Minibinder design against Golgi-associated plant pathogenesis-related protein 1

The starting design is a helical minibinder of 63 residues that meets its target, Golgi-associated plant pathogenesis-related protein 1, mainly through its fourth helix.

Target sequence: MGKSASKQFAEEVLKTHNDYRKKHGVPPLKICKALNGGAQQYAEALASTRVLKHSPESANGKCGENLAWASYDQPGKEVADRWYSEIKNYNFQNPGFSSGTGHFTAMIWKNTKKMGVGKATASDGSTFVVARFCFWYLNANRCDQDHEPVA

Starting binder sequence: MARLRMMLRKYPKMARLHDQLNDEQKRNFYAQFDELDAAGESEEEIYDILMEQLYQIEKARQQ

Predicted starting complex, target first:
Amino acid sequence: MGKSASKQFAEEVLKTHNDYRKKHGVPPLKICKALNGGAQQYAEALASTRVLKHSPESANGKCGENLAWASYDQPGKEVADRWYSEIKNYNFQNPGFSSGTGHFTAMIWKNTKKMGVGKATASDGSTFVVARFCFWYLNANRCDQDHEPVA
Amino acid sequence: MARLRMMLRKYPKMARLHDQLNDEQKRNFYAQFDELDAAGESEEEIYDILMEQLYQIEKARQQ
Repeated sequence: MGKSASKQFAEEVLKTHNDYRKKHGVPPLKICKALNGGAQQYAEALASTRVLKHSPESANGKCGENLAWASYDQPGKEVADRWYSEIKNYNFQNPGFSSGTGHFTAMIWKNTKKMGVGKATASDGSTFVVARFCFWYLNANRCDQDHEPVA
Repeated sequence: MARLRMMLRKYPKMARLHDQLNDEQKRNFYAQFDELDAAGESEEEIYDILMEQLYQIEKARQQ
């Protein structure tokens, strides 16, 4: 049940992202197993510390990252809807990052091709969700090669 | 790196964010530029991808 439930969670998160991306005219994302693994590992680290902060990898520009916390187990659609809700703060007349829009902009970046997602529960029952997005060129080989043999 | 230096002069938003990077962040930023440039990507595509990278770095710094 656990793997099936976590796969269902990842599928809900991915589907909701792709529904929103379609509304913005950008290509859909696909799951990358390596990004899932990294996202899950970091979600577990967040659950152990219960401090919601971005990973060193994302802070150094190696991947995009969205984080979420709740005092309860979060459905995948709810998490993605909450990230997307920052659209209300976004100024389409001056595109780019500004405070309070970073979850939204990460979801619709046109050049992102792959994502991964993880969720962990802390000892107090709260949950931490991590989504990661590969930047096209820096991570292309790792994401694209996790399933293709080379002669 | 002449193309990157020209882009940094042309795009103030990129230059401002680039100037705030530490050494490791710069290394990752330059590596991505080099791959995009070697692949023959247009200036517009290089700008868009590098700005996405810079925005994630800034988002993490503001947390």

Helix 4 runs from the target's Lys110 and Asn111, past Trp109 and Phe135, to Phe97 and His54, while helix 3 leans against the target's Ala59 to Lys62. All structures and binding effects here are model predictions, not experimental findings. Each variant makes one binder mutation in the current lead, which is initially the starting design.

I57W enlarges Ile57, a helix 4 residue resting against the target's Asn60 and Gly61. Against the current lead, it is predicted to make a far poorer binder and is dropped. The model cannot place this variant on the target with confidence, so its contacts are unknown. The indole ring may be too large to fit so close to the target's backbone.

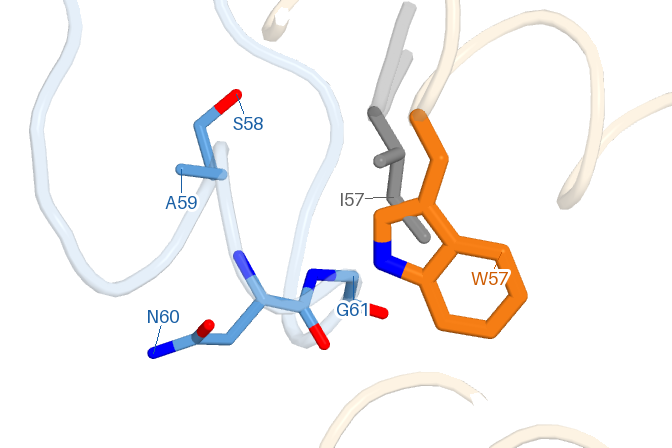
I57W beside target residues Ser58 to Gly61, with the old side chain in gray, the new one in orange and the target's residues in blue. Throughout, dashed lines are the polar contacts of just the one model drawn; the text counts only contacts that most of the models share.

Consider E52W, which replaces a helix 4 glutamate lying against the target's Trp109 and Phe135. Predicted binding barely moves, and Glu52 stays. Tryptophan touches the same two rings, and the binder's Glu45 and Asp48 gain hydrogen bonds to the target's Asn111 and Trp109, respectively. However, the binder's Gln56 loses contact with the target's Ser58 and its hydrogen bond to the Glu65 backbone, so the gains and losses may cancel.

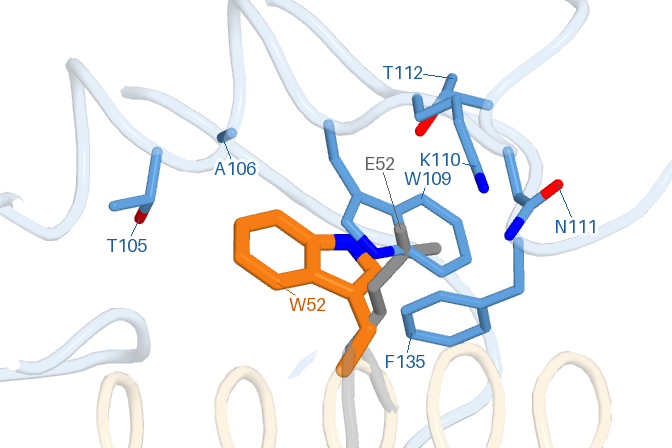
E52W with target residues including Trp109, Asn111 and Phe135.

R16E reverses the charge of Arg16, a helix 2 residue with no lasting hold on the target. The mutant looks like a wash in the predictions and is not kept. Glutamate makes no consistent contact either, which probably explains the indifference, although the binder's Lys59 does pick up the target's His54.

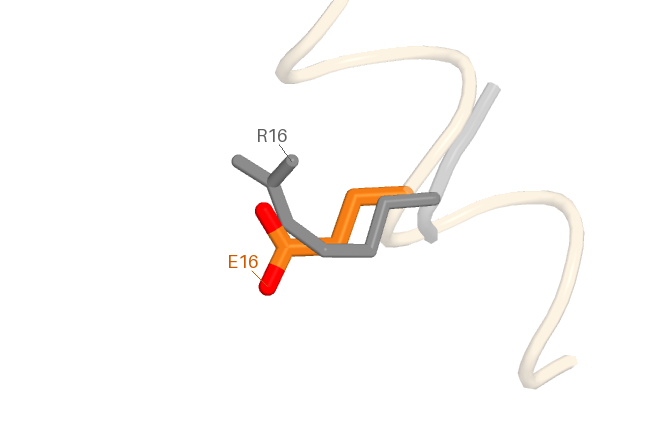
R16E, with no target residue near enough to be drawn.

E35I acts on helix 3, where Glu35 only grazes the target's Tyr137 and Leu138. It is expected to leave binding about as it is, and the lead is unchanged. Isoleucine settles against Tyr137, but one small nonpolar contact at the rim seems to add little.

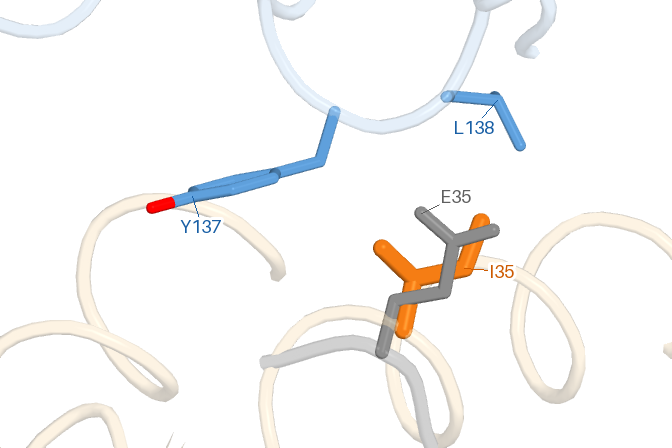
E35I next to the target's Tyr137 and Leu138.

Q53F replaces Gln53 on helix 4, which touches the target's Gly61 and Phe135 and hydrogen bonds to the Gly61 backbone. With this variant, binding is expected to decrease, so Gln53 stays. Phenylalanine retains only the contact with Gly61. The likely cost is a hydrogen bond that the ring cannot make, with no stacking against Phe135 to compensate.

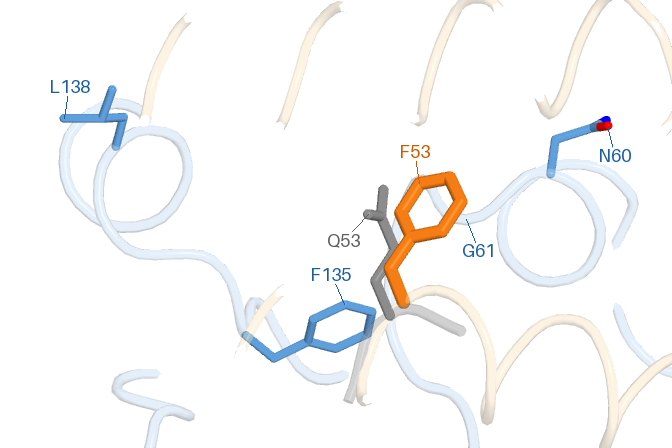
Q53F among the target's Asn60, Gly61, Phe135 and Leu138.

K59W changes Lys59, near the end of helix 4. The lysine hydrogen bonds to the target's Asn66 and the backbones of Glu65 and Gly102, and lies against Phe97 and Gly102. Compared with the current lead, the mutation is predicted to give a better binder, and it becomes the new lead. Tryptophan gives up the hydrogen bonds but touches His54 and His103 as well as Phe97 and Gly102, while the binder's Tyr55 gains the target's Trp109. A broad, flat ring probably fills this aromatic pocket better than a flexible charged chain.

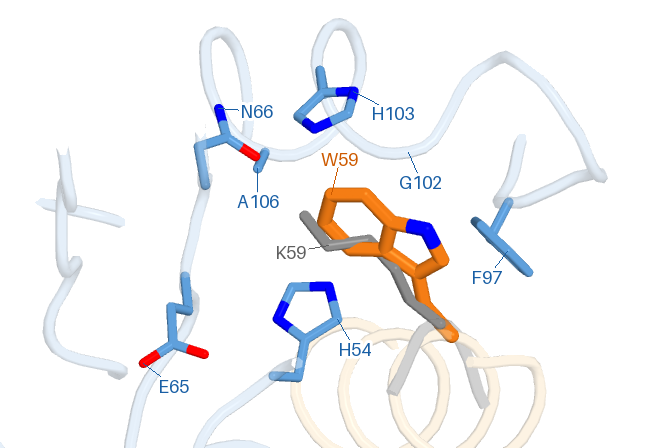
K59W with target residues including His54, Phe97, Gly102 and His103.

Next consider A60Q, where the binder's small Ala60 fits against the target's His54 and Ala59. Predicted binding worsens sharply, and the mutation is discarded. Glutamine actually adds hydrogen bonds to His54 and Ser58, and the binder's Glu24 and Glu52 make new contacts, though its Gln56 loses the target's Ser58. These contacts do not explain so large a drop. One possibility is that a longer side chain crowds a spot where the helix needs to sit close.

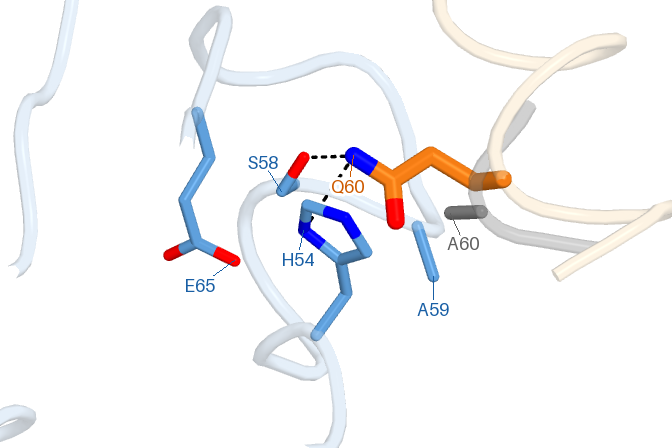
A60Q beside the target's His54, Ser58, Ala59 and Glu65.

E52Q removes the charge from the binder's Glu52, against the target's Trp109 and Phe135, while keeping its shape. In the model this looks like an improvement, and it joins K59W in the lead. Glutamine holds both rings and adds a hydrogen bond to the target's Thr112. The binder's Asp48 also engages Trp109, with both its backbone and its side chain. A neutral amide is probably easier to bury here than a carboxylate.

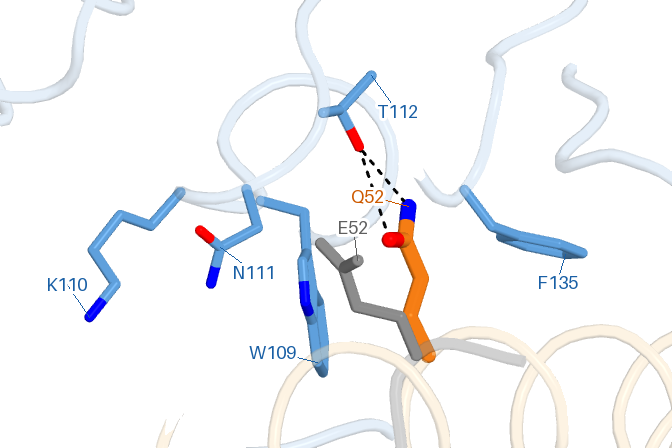
E52Q with target residues Trp109 to Thr112 and Phe135.

I57L swaps the binder's Ile57, against the target's Asn60 and Gly61, for its isomer. It is expected to weaken binding and is not kept. Leucine retains both contacts and adds Ala59, so the contacts offer no clear reason. Taken with the tryptophan result, this suggests a tight site that is sensitive to shape as well as size.

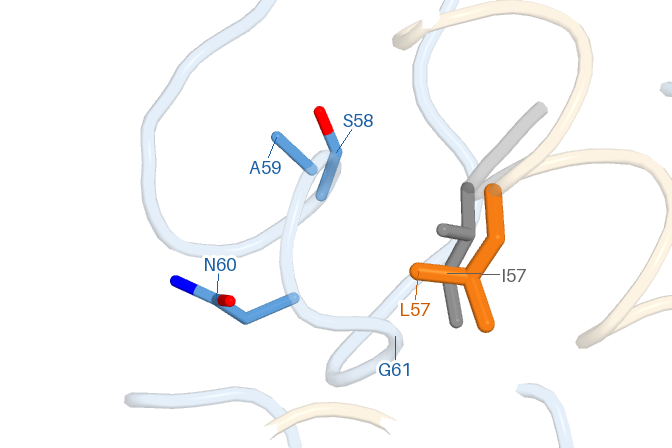
I57L alongside target residues Ser58 to Gly61.

E58L alters Glu58 on helix 4, whose only target partner is Phe97. Binding is expected to fall relative to the current lead, which keeps its glutamate. Leucine has no persistent contact with the target, and a new hydrogen bond from the binder's Asn28 to the target's Lys62 does not make up the difference. Losing touch with Phe97 is the likely cause.

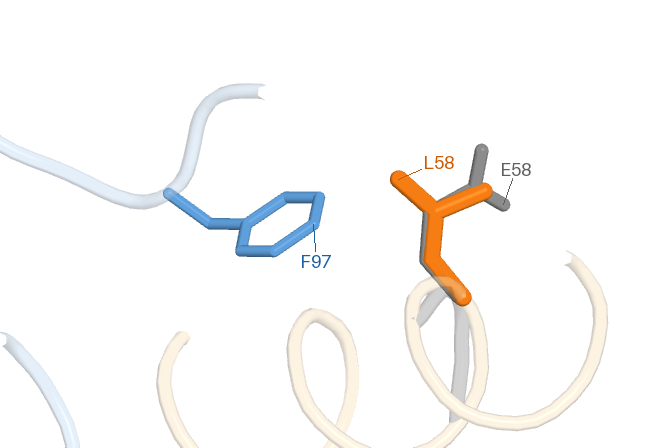
E58L near the target's Phe97.

I49V trims Ile49 on helix 4, which in the current lead touches the target's Asn111, Phe135 and Trp136. It is predicted to leave the binder essentially unchanged, and Ile49 stays. Valine loses Asn111 but keeps both aromatic partners, which are probably the ones that matter.

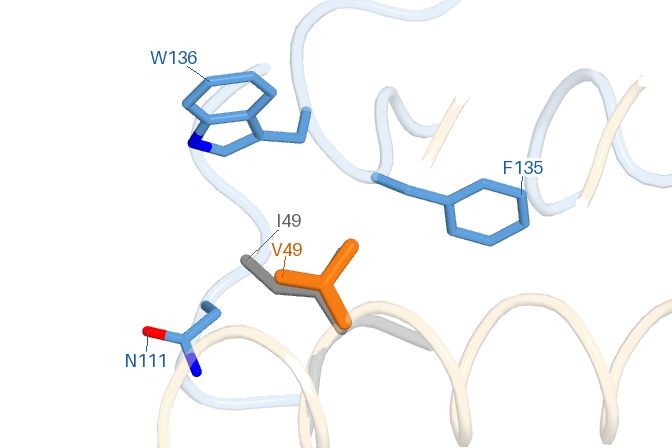
I49V with the target's Asn111, Phe135 and Trp136.

Consider Q52F, which replaces the binder glutamine that touches the target's Trp109 and Phe135 and hydrogen bonds to Thr112. It leaves predicted binding much the same and is not adopted. Phenylalanine spreads across Gly64, Ala106, Trp109, Thr112, Phe133 and Phe135, and the binder's Asp48 gains the target's Asn111. The Thr112 hydrogen bond disappears, however, as does the contact between the binder's Ala39 and the target's Trp136. As with tryptophan here, the ring appears to trade one set of interactions for another.

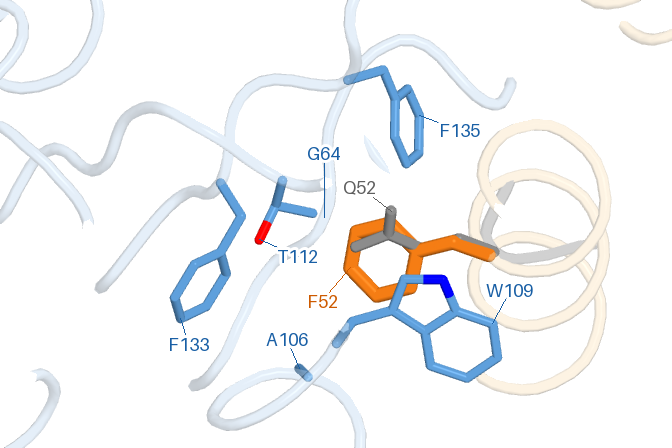
Q52F among the target's Gly64, Ala106, Trp109, Thr112, Phe133 and Phe135.

E24K reverses the charge of Glu24, a helix 3 residue touching the target's Asn60. The predictions show little difference, and the lead stands. Lysine makes the same contact, suggesting that this neutral partner cares little about the sign of the charge.

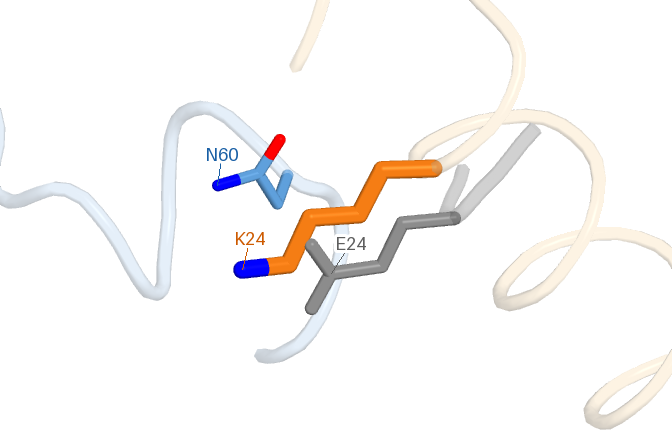
E24K next to the target's Asn60.

W59M puts a slimmer side chain in place of the binder's Trp59, which touches the target's His54, Phe97, Gly102 and His103. It is expected to weaken binding, so tryptophan stays. Methionine keeps Phe97 and Gly102 but misses both histidines. Since lysine also ranks below tryptophan, the pocket seems to reward the breadth of the ring and not merely a nonpolar side chain.

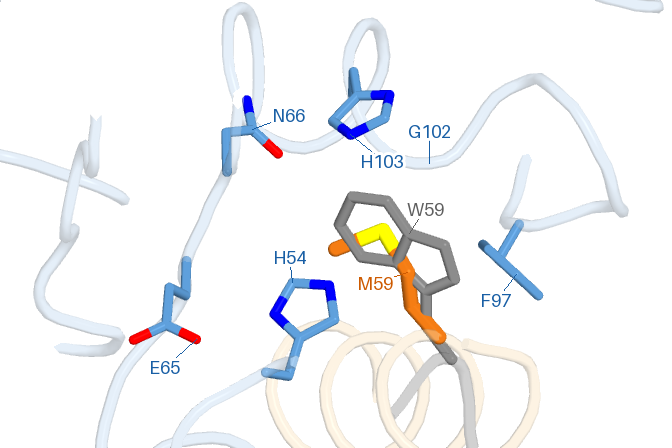
W59M with target residues including His54, Phe97, Gly102 and His103.

E58Y returns to the binder's Glu58 and its contact with the target's Phe97. With this variant, binding is expected to stay level, and the lead is unchanged. Tyrosine maintains the contact that leucine loses. Reaching Phe97 therefore seems to count for more than whether an acid or a ring does the reaching.

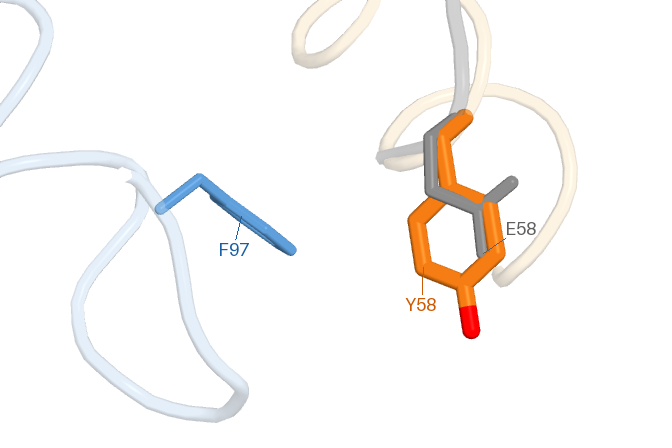
E58Y beside the target's Phe97.

Q52R puts a long, positive side chain where the binder's Gln52 meets the target's Trp109, Phe135 and Thr112. Against the current lead, it is predicted to give a better binder, and it is carried forward. Arginine loses the Thr112 hydrogen bond but keeps both rings and reaches Ala106. Its guanidinium group may interact favorably with the aromatic faces. That would fit the predicted rise from negative to neutral to positive at this position, and the lack of gain from uncharged rings.

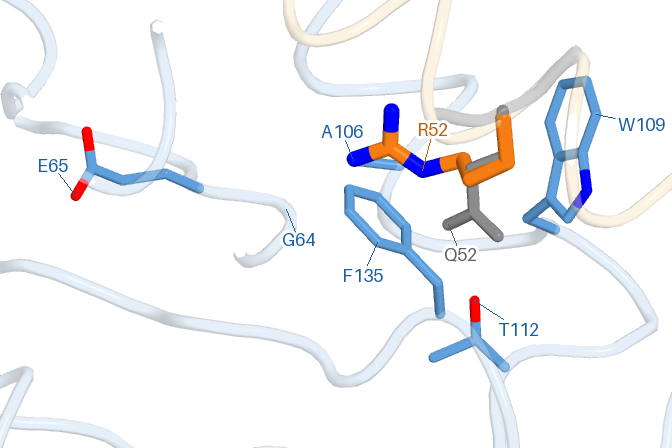
Q52R with target residues including Ala106, Trp109, Thr112 and Phe135.

Consider N28I on helix 3, where Asn28 hydrogen bonds to the backbone of the target's Asn60 and touches Lys62. Predicted binding holds about steady, and Asn28 stays. Isoleucine contacts both residues without the hydrogen bond, while the binder's Glu24 loses Asn60. Nonpolar contact apparently makes up for what is lost.

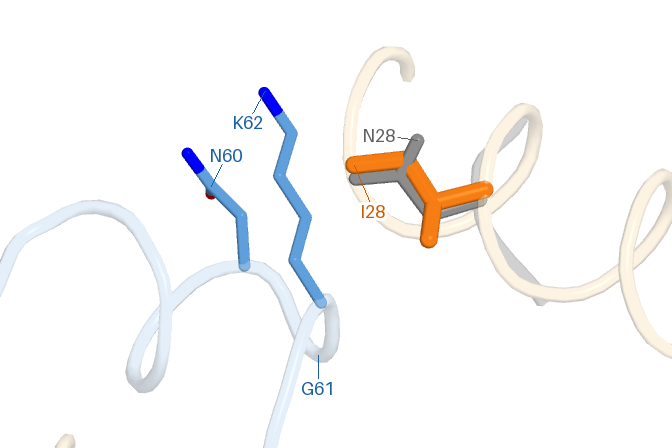
N28I near target residues Asn60 to Lys62.

The best design overall carries K59W and E52R, the latter reached by way of glutamine. It is predicted to bind far better than the starting design, and its interface is modelled with confidence.

Final binder sequence: MARLRMMLRKYPKMARLHDQLNDEQKRNFYAQFDELDAAGESEEEIYDILMRQLYQIEWARQQ

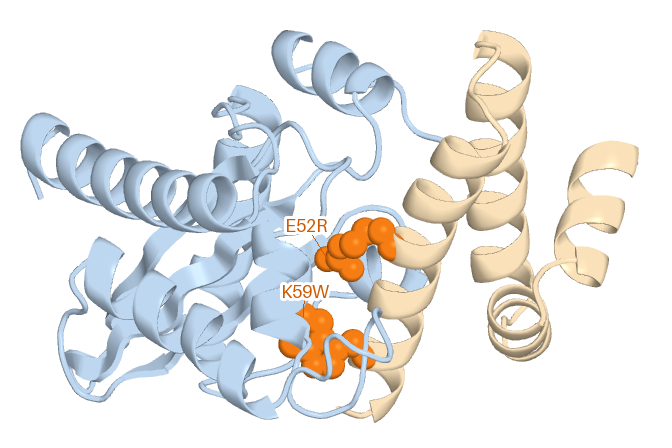
The whole final complex, with the target in pale blue, the binder in pale orange and the side chains that differ from the start as orange spheres.

The predictions favor a binder whose helix 4 carries the interface. Position 59 wants a broad aromatic side chain, tryptophan among those tried, for the pocket formed by the target's His54, Phe97, Gly102 and His103. Position 52 does best with arginine against the target's Trp109 and Phe135. Between and beside these anchors, the model prefers Gln53 for its hydrogen bond to the target's Gly61 backbone, isoleucine at 57, a small alanine at 60, and a side chain at 58 that reaches the target's Phe97. Position 49 accepts either isoleucine or valine, and positions 16, 24, 28 and 35 tolerate the changes tried without predicted gain. The things to avoid are extra bulk at 57 or 60, altered branching at 57, loss of the hydrogen bond at 53, leucine at 58, a slender chain at 59 and a negative charge at 52.